# Reviewing an antibody Fv against a Conidiobolus inhibitor I9 domain

The binder covers a largely hydrophobic surface of strands and adjoining loops on an inhibitor I9 domain-containing protein from Conidiobolus coronatus, including the valine-rich end of the chain shown.

Target sequence: MESHGLYIITLKEKKDIQLLEDIKSKVLDSVKNLGGNIVENDHNITAAEAEINNVLFVNLPHDDYDKLLDNPHVETVAPLVVV

Starting Fv: VH: QVQLVQSGAEVKKPGSSVKVSCKASGGTYTLFLIGWVRQAPGQGLEWVGSVIQLLSYTNYARKFQGRVTITADKSSNIAYMELTSLRFEDTAVYYCARFKVRMVNSPPPNGGTNRNVWGQGTTVTVSS VL: QSALTQPPSASGSPGQSVTISCTGTYNDVDELISISWYQQHAGKVPKLMIFEVSKRASGVPDRFSGSKSGNTASLTVSGLQAEDEADYYCSSAEYGQLQMVFGGGTKLTVL

In silico complex, binder last:
Amino acid sequence: MESHGLYIITLKEKKDIQLLEDIKSKVLDSVKNLGGNIVENDHNITAAEAEINNVLFVNLPHDDYDKLLDNPHVETVAPLVVV
Amino acid sequence: QVQLVQSGAEVKKPGSSVKVSCKASGGTYTLFLIGWVRQAPGQGLEWVGSVIQLLSYTNYARKFQGRVTITADKSSNIAYMELTSLRFEDTAVYYCARFKVRMVNSPPPNGGTNRNVWGQGTTVTVSS
Amino acid sequence: QSALTQPPSASGSPGQSVTISCTGTYNDVDELISISWYQQHAGKVPKLMIFEVSKRASGVPDRFSGSKSGNTASLTVSGLQAEDEADYYCSSAEYGQLQMVFGGGTKLTVL
Repeated sequence: MESHGLYIITLKEKKDIQLLEDIKSKVLDSVKNLGGNIVENDHNITAAEAEINNVLFVNLPHDDYDKLLDNPHVETVAPLVVV
Repeated sequence: QVQLVQSGAEVKKPGSSVKVSCKASGGTYTLFLIGWVRQAPGQGLEWVGSVIQLLSYTNYARKFQGRVTITADKSSNIAYMELTSLRFEDTAVYYCARFKVRMVNSPPPNGGTNRNVWGQGTTVTVSS
Repeated sequence: QSALTQPPSASGSPGQSVTISCTGTYNDVDELISISWYQQHAGKVPKLMIFEVSKRASGVPDRFSGSKSGNTASLTVSGLQAEDEADYYCSSAEYGQLQMVFGGGTKLTVL
């Protein structure tokens, strides 16, 4: 098994775009502290899960990814899977 | 609704490279994965690798790591698979297919409906 | 990557049930994988039949069912029909990896 995988993070804040930018920065700090990194997405394209501005795509270790729920801005974190 | 159309058959010499294209038409792109699957004559299906076009996020099967490059051109809706240092064993039909990607803990987007779409296949023959 | 083992062949008479097995060599992470089943008629492209162990793909009749116990997934085809004669492949996808591993395939013959 690979140690890291692709995850989507959903944020609690949904409406205030300026506040969302500040929140994303704080959540990304939490991601980096867990040994993860951001996966850049094309800002001109909206995915179904990314139609709202409150999601992030990240690489995270499988062992500790759920510690992101300790960040008060994080609503959900889950791995993606091919279906 | 969605169709995947692949480039035509190729005959290649050992040691050369091949680049197969896969153009998507129709439908709406969301969070989908274009996967590449090959099938040698009389053999089973074998995963080569994939790209999520929206993210330019790629994964390659370990067997092909170092020999395969998968790319996507978002403006034209074309994905490419390039395989280098071709061997006789690389003779196969190469399929592209569109797969859905979802969060593990969320409901399916359309109430549990799911299908994938396959291209027609591209025959690559490696011959002296 | 995990290997997936399928029997090379299976057979049944019309109206009977046939079960095709798919056994993984990866025991420690069974809860972190998704299992799918594909049907491929001779000369045709594969078709998704079952995903996420037991969910039927769009347009797939309910006589096709999937299950898993431990590291073995099963595809059951009930009410076997002549059109079910095809190759069947299981596949696994690990959570977060966005790759698939295919089994070797099972040729299903309808007698």

Numbering is sequential along each chain, not by an antibody scheme. All structures and outcomes here are computed predictions, not laboratory results.

At the start, heavy CDR3 and light CDR3 make backbone hydrogen bonds along target Pro79 to Val83. Heavy CDR1 and CDR2 cover a patch around target Val39, Ile45 and Phe57. Each mutant is compared with the baseline, the best design so far.

## Light S34N

Light Ser34, in CDR1, only grazes target Val81 and Val82. With asparagine, predicted binding holds. The new side chain rests against target Val81, apparently adding too little to matter, and the baseline stays.

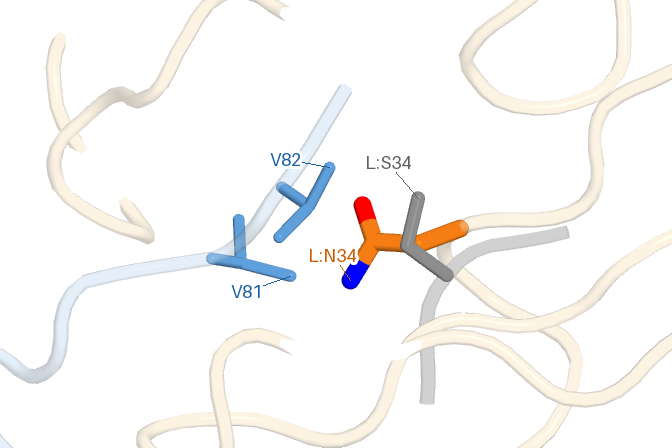
Light S34N beside target Val81 and Val82, with the old side chain gray, the new one orange and target residues blue. Here and below, any dashes link polar atoms that lie close in one sampled model; the text goes by what most predictions agree on, which may be fewer bonds.

## Heavy K100E

Heavy Lys100, in CDR3, hydrogen-bonds to target Val83, backbone to backbone. The charge reversal leaves the modelled interaction undisturbed and is not kept. Glutamate makes the same bond, suggesting that the main chain does the work here.

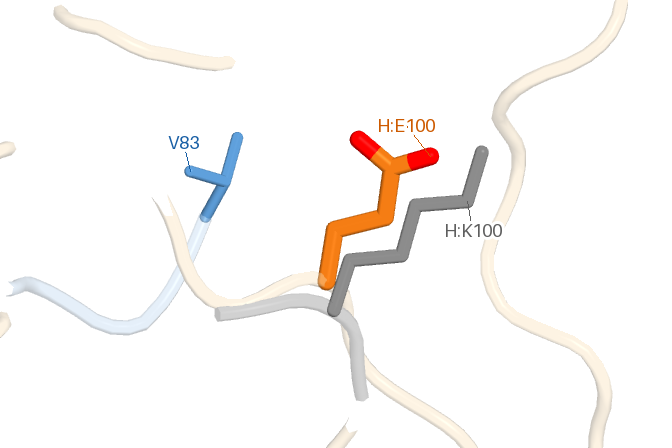
Heavy K100E with target Val83.

## Heavy V104S

Heavy Val104, in CDR3, bonds to the backbone of target Pro79 and lies against Pro79 and Val81. The mutant is predicted to match the baseline, which stands. Serine loses target Val81 but adds a hydrogen bond to the Pro79 backbone, while light Tyr95 gains one to target Tyr65. Polar gains may offset the lost packing.

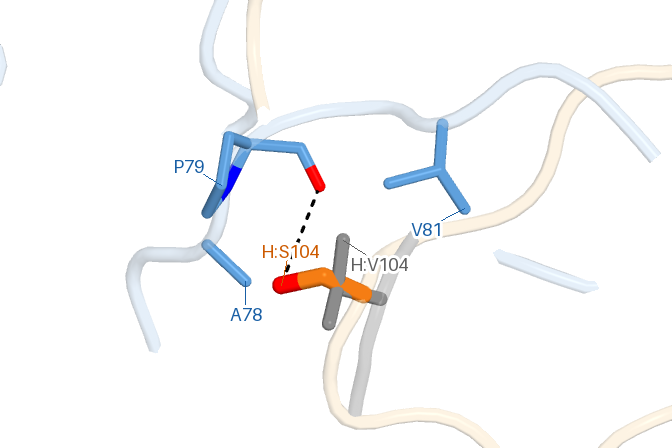
Heavy V104S with target Ala78, Pro79 and Val81.

## Heavy L55R

Heavy Leu55, in CDR2, sits against target Asn41 and Phe57. The arginine form performs on a par with the baseline in the prediction and is set aside. It retains only the Phe57 contact, and heavy Tyr57 loses its hydrogen bond to target Asn59. Arginine's aliphatic stem may stand in for leucine.

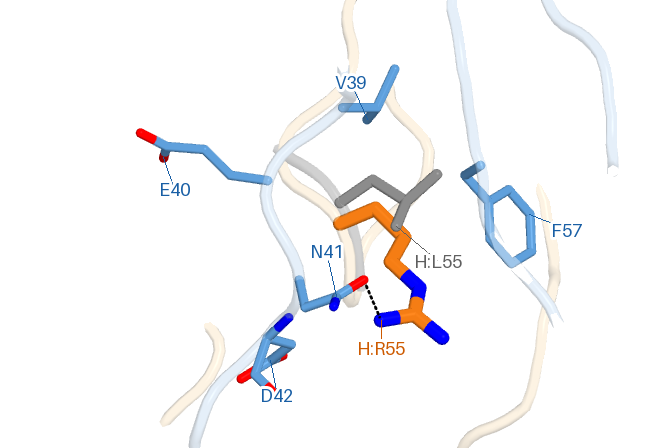
Heavy L55R with target Val39, Asn41 and Phe57.

## Heavy L55T and V104N

These changes put polar residues at heavy Leu55, which meets target Asn41 and Phe57, and heavy Val104, which meets target Pro79 and Val81. Predicted binding worsens, and both are dropped. The complex cannot be placed reliably, so contacts offer no explanation. Each position tolerates a different substitution alone, and neither change can be singled out.

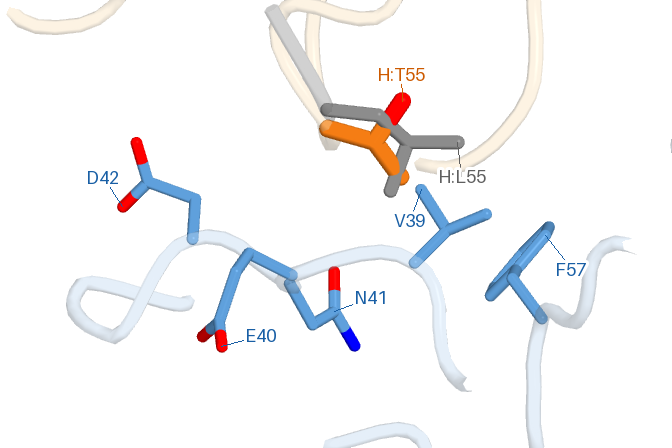
Heavy L55T with target Val39, Asn41 and Phe57.

## Light E52P and G96D

Light Glu52, in CDR2, touches target Val83, while light Gly96, in CDR3, makes backbone hydrogen bonds with target Leu6 and Leu80. Computed binding is about the same after these changes, and the baseline stays. Proline has no stable partner on the target, and aspartate trades the backbone bonds for contact with target His62. The contacts do not explain why these losses cost so little.

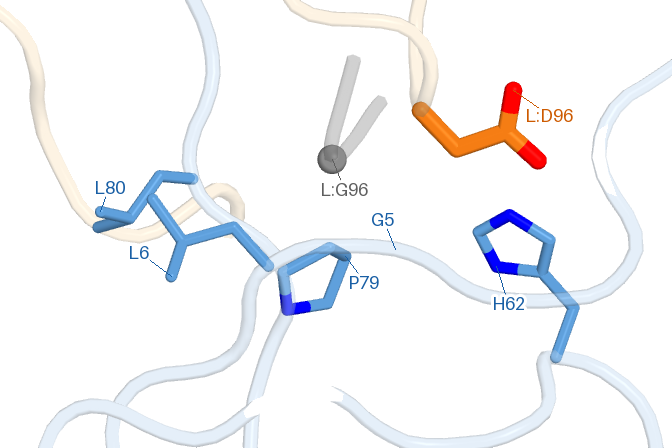
Light G96D with target Leu6, His62 and Leu80.

## Heavy L55S and Y57N

In heavy CDR2, Leu55 covers target Asn41 and Phe57, while heavy Tyr57 lies on target Leu6 and Val39 and hydrogen-bonds to Asn59. This mutant is expected to bind more loosely than the baseline and is discarded. Serine merely brushes target Glu40 and Ile45, and asparagine hardly reaches Val39. Shrinking both side chains probably uncovers the hydrophobic patch, though their separate costs are unknown.

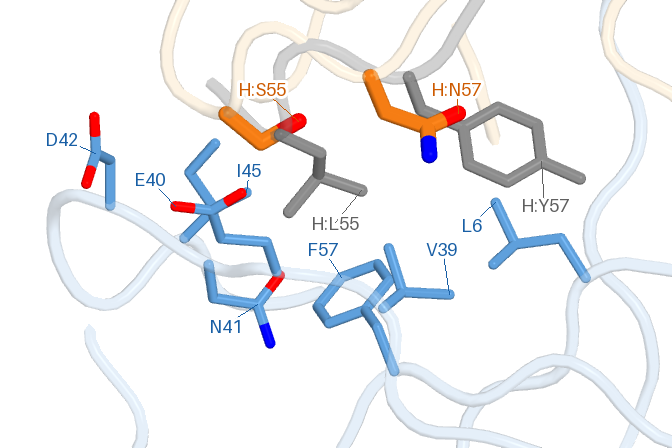
Heavy L55S and Y57N with target Leu6, Val39, Glu40, Ile45 and Phe57.

## Heavy V101I and light Y95P

In the CDR3 loops, heavy Val101 contacts target Leu80, and light Tyr95 contacts target Pro79. This form is predicted to perform better than the baseline, and both changes carry forward. Isoleucine shifts to target Val81 and Val82, while proline keeps the Pro79 contact. Extra hydrophobic bulk or a stiffer light loop could be responsible, but neither change is tested alone.

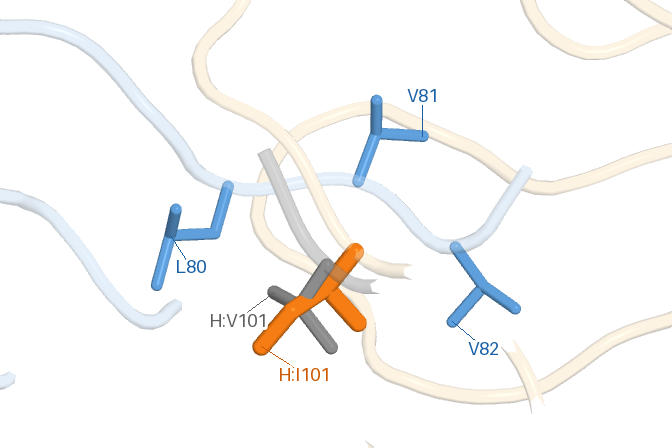
Heavy V101I with target Leu80, Val81 and Val82.

## Heavy L33F and light E94Q

Heavy Leu33, in CDR1, skims target Val82, and light Glu94, in CDR3, skims target Val81. Modelled binding worsens, so neither change is kept. Phenylalanine settles against target Val82, and glutamine remains marginal near Leu80 and Val81. Heavy Met103 gains target Ala78, but heavy Leu31 loses target Phe57. The larger ring may displace its loop, although the removed charge could also matter.

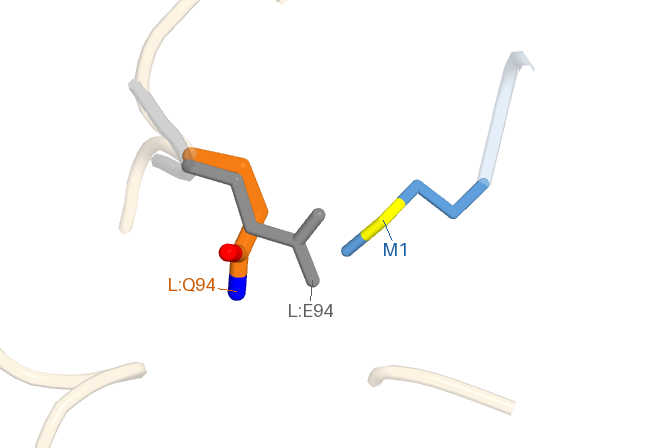
Light E94Q with target Met1.

## Light L98M

Light Leu98, in CDR3, now nestles among target Leu6, Leu80 and Val82. Due to L98M, the predicted interaction is reinforced, and this mutant becomes the baseline. Methionine keeps those contacts and adds target Val81, while heavy Ile101 moves from target Val81 and Val82 to Leu80. A flexible, unbranched side chain plausibly fits this hydrophobic cluster better.

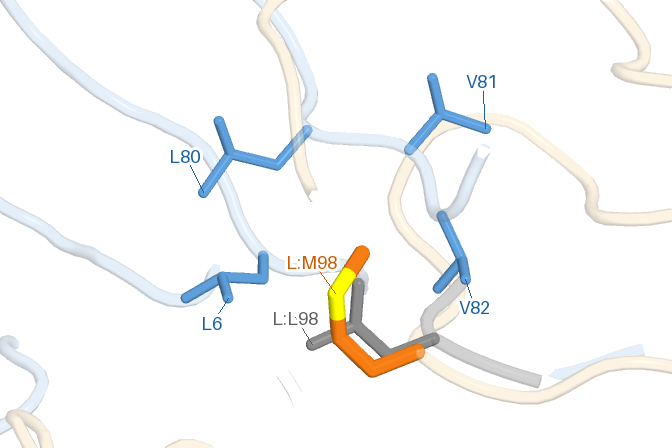
Light L98M with target Leu6, Leu80, Val81 and Val82.

## Heavy M103P

Heavy Met103, in CDR3, lies against target Ile8 and Leu80. The proline mutant is computed to bind more tightly than the baseline and replaces it. Both contacts survive, while heavy Asn105 gains target Ala78 and heavy Pro109 gains target Val83. Proline restricts the backbone and may hold the loop in a shape that suits the strand.

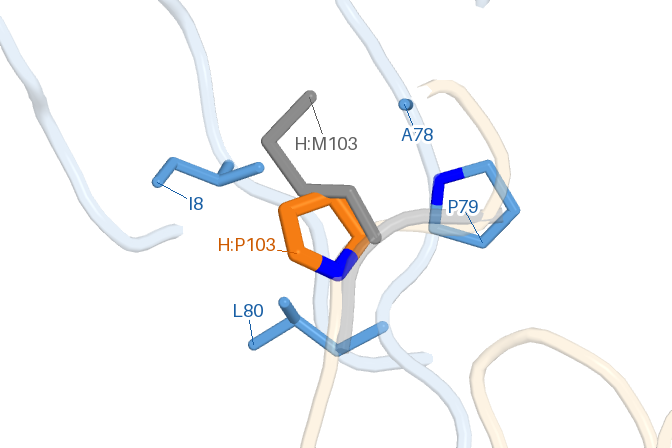
Heavy M103P with target Ile8, Ala78, Pro79 and Leu80.

## Heavy L31N

Heavy Leu31, in CDR1, leans on target Phe57. The asparagine form performs on a par with the baseline in the model and is not adopted. It makes no lasting target contact, and heavy Leu55 loses its current contact with target Val39. The CDR1 leucine therefore seems dispensable.

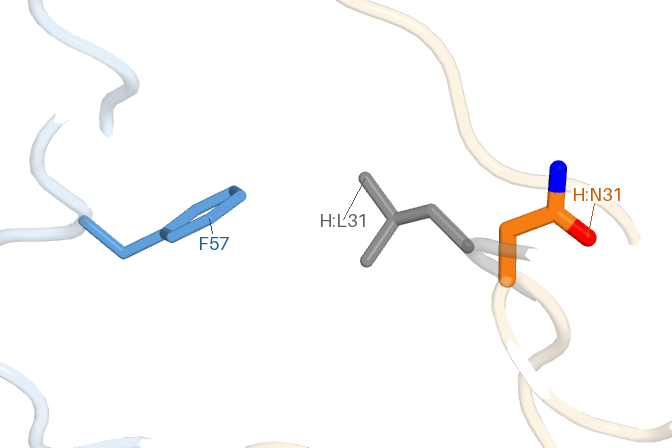
Heavy L31N with target Phe57.

## Heavy R102K and light A93G

In the CDR3 loops, heavy Arg102 bonds to the backbone of target Val81 and touches Val81 and Val83, while light Ala93 only grazes target Val81 and Val82. Predicted binding holds, and the baseline stays. Lysine retains the backbone bond and the Val83 contact, glycine stays marginal, and heavy Asn105 loses target Ala78. Preserved strand pairing probably accounts for the tolerance.

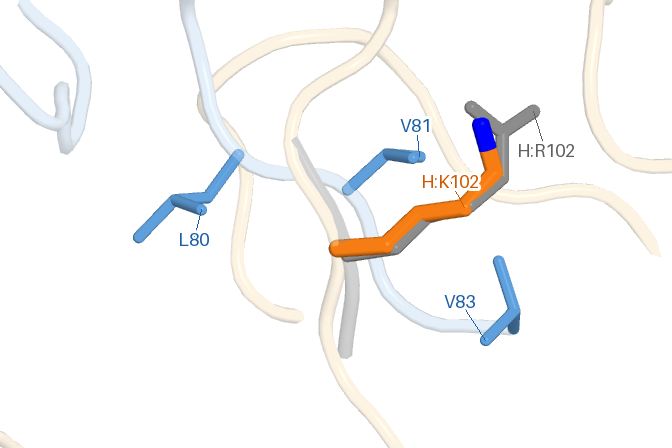
Heavy R102K with target Leu80, Val81 and Val83.

## Light G96E

Light Gly96 pairs with the backbones of target Leu6 and Leu80. Glutamate undermines the modelled interaction and is dropped. It keeps the Leu80 bond, hydrogen-bonds to target Tyr7 and His62, and touches Pro79. However, the Leu6 bond disappears, and light Met98 loses target Val81.

Lost backbone bonding alone is a poor explanation, since the earlier mutant containing G96D gives it up without a predicted penalty. The longer side chain may instead disturb a loop that now carries light Pro95 and Met98.

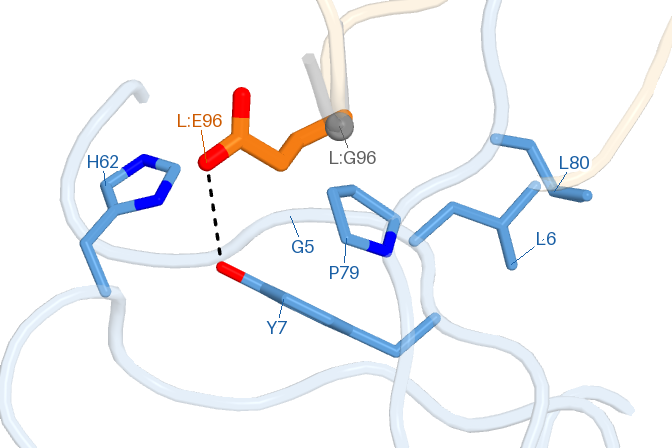
Light G96E with target Leu6, Tyr7, His62, Pro79 and Leu80.

## Light Q99S

Light Gln99, in CDR3, has only glancing contact with target Val82. Expected binding is level with the baseline, which is retained. Serine is equally peripheral, which probably explains the tolerance, although heavy Pro109 loses target Val83.

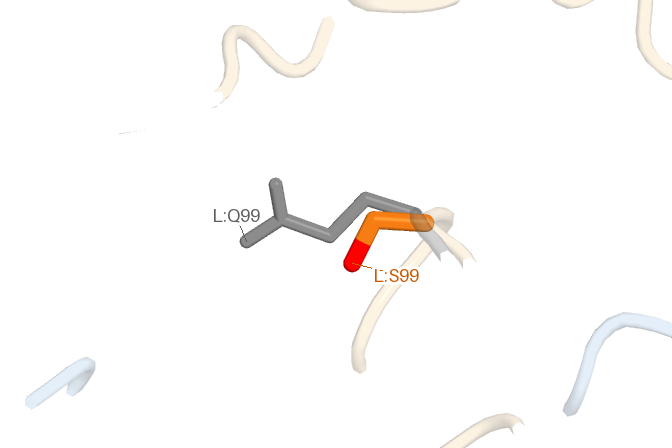
Light Q99S, with no target residue near enough to draw.

## Heavy V101I and M103P with light Y95P and L98M

The best design overall carries these changes. It is predicted to bind far better than the start, with moderate confidence in its modelled interface.

Final Fv: VH: QVQLVQSGAEVKKPGSSVKVSCKASGGTYTLFLIGWVRQAPGQGLEWVGSVIQLLSYTNYARKFQGRVTITADKSSNIAYMELTSLRFEDTAVYYCARFKIRPVNSPPPNGGTNRNVWGQGTTVTVSS VL: QSALTQPPSASGSPGQSVTISCTGTYNDVDELISISWYQQHAGKVPKLMIFEVSKRASGVPDRFSGSKSGNTASLTVSGLQAEDEADYYCSSAEPGQMQMVFGGGTKLTVL

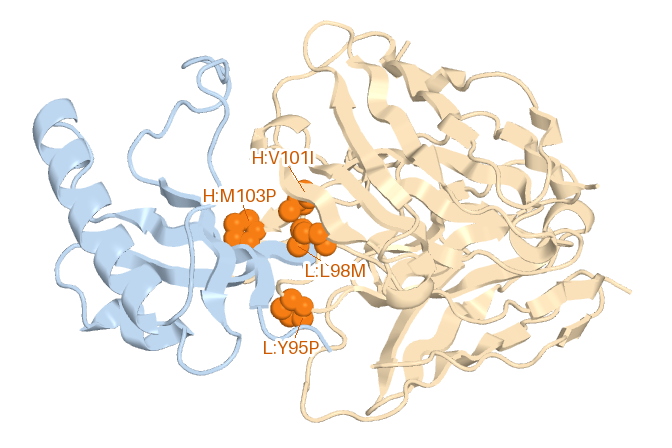
The whole final complex, with the target pale blue, the binder pale orange and side chains that differ from the start as orange spheres.

The predictions favor backbone pairing along target Pro79 to Val83, surrounded by hydrophobic side chains. Heavy Lys100, Arg102 and Val104 supply that pairing together with light Gly96, and the heavy positions keep it with glutamate, lysine and serine respectively. The clearest gains come from flexible methionine at light 98 and rigid proline at heavy 103, both beside target Leu80. Heavy Ile101 and light Pro95 are supported only as a pair.

Over target Leu6, Val39 and Phe57, the predictions favor keeping bulk in heavy CDR2: leucine or long-stemmed arginine at 55, alongside tyrosine at 57. They argue against small polar residues at both positions, glutamate at light 96, heavy L55T combined with V104N, and heavy L33F combined with light E94Q. New contacts alone do not ensure better predicted binding, and every retained change places a nonpolar residue against the target's last strand.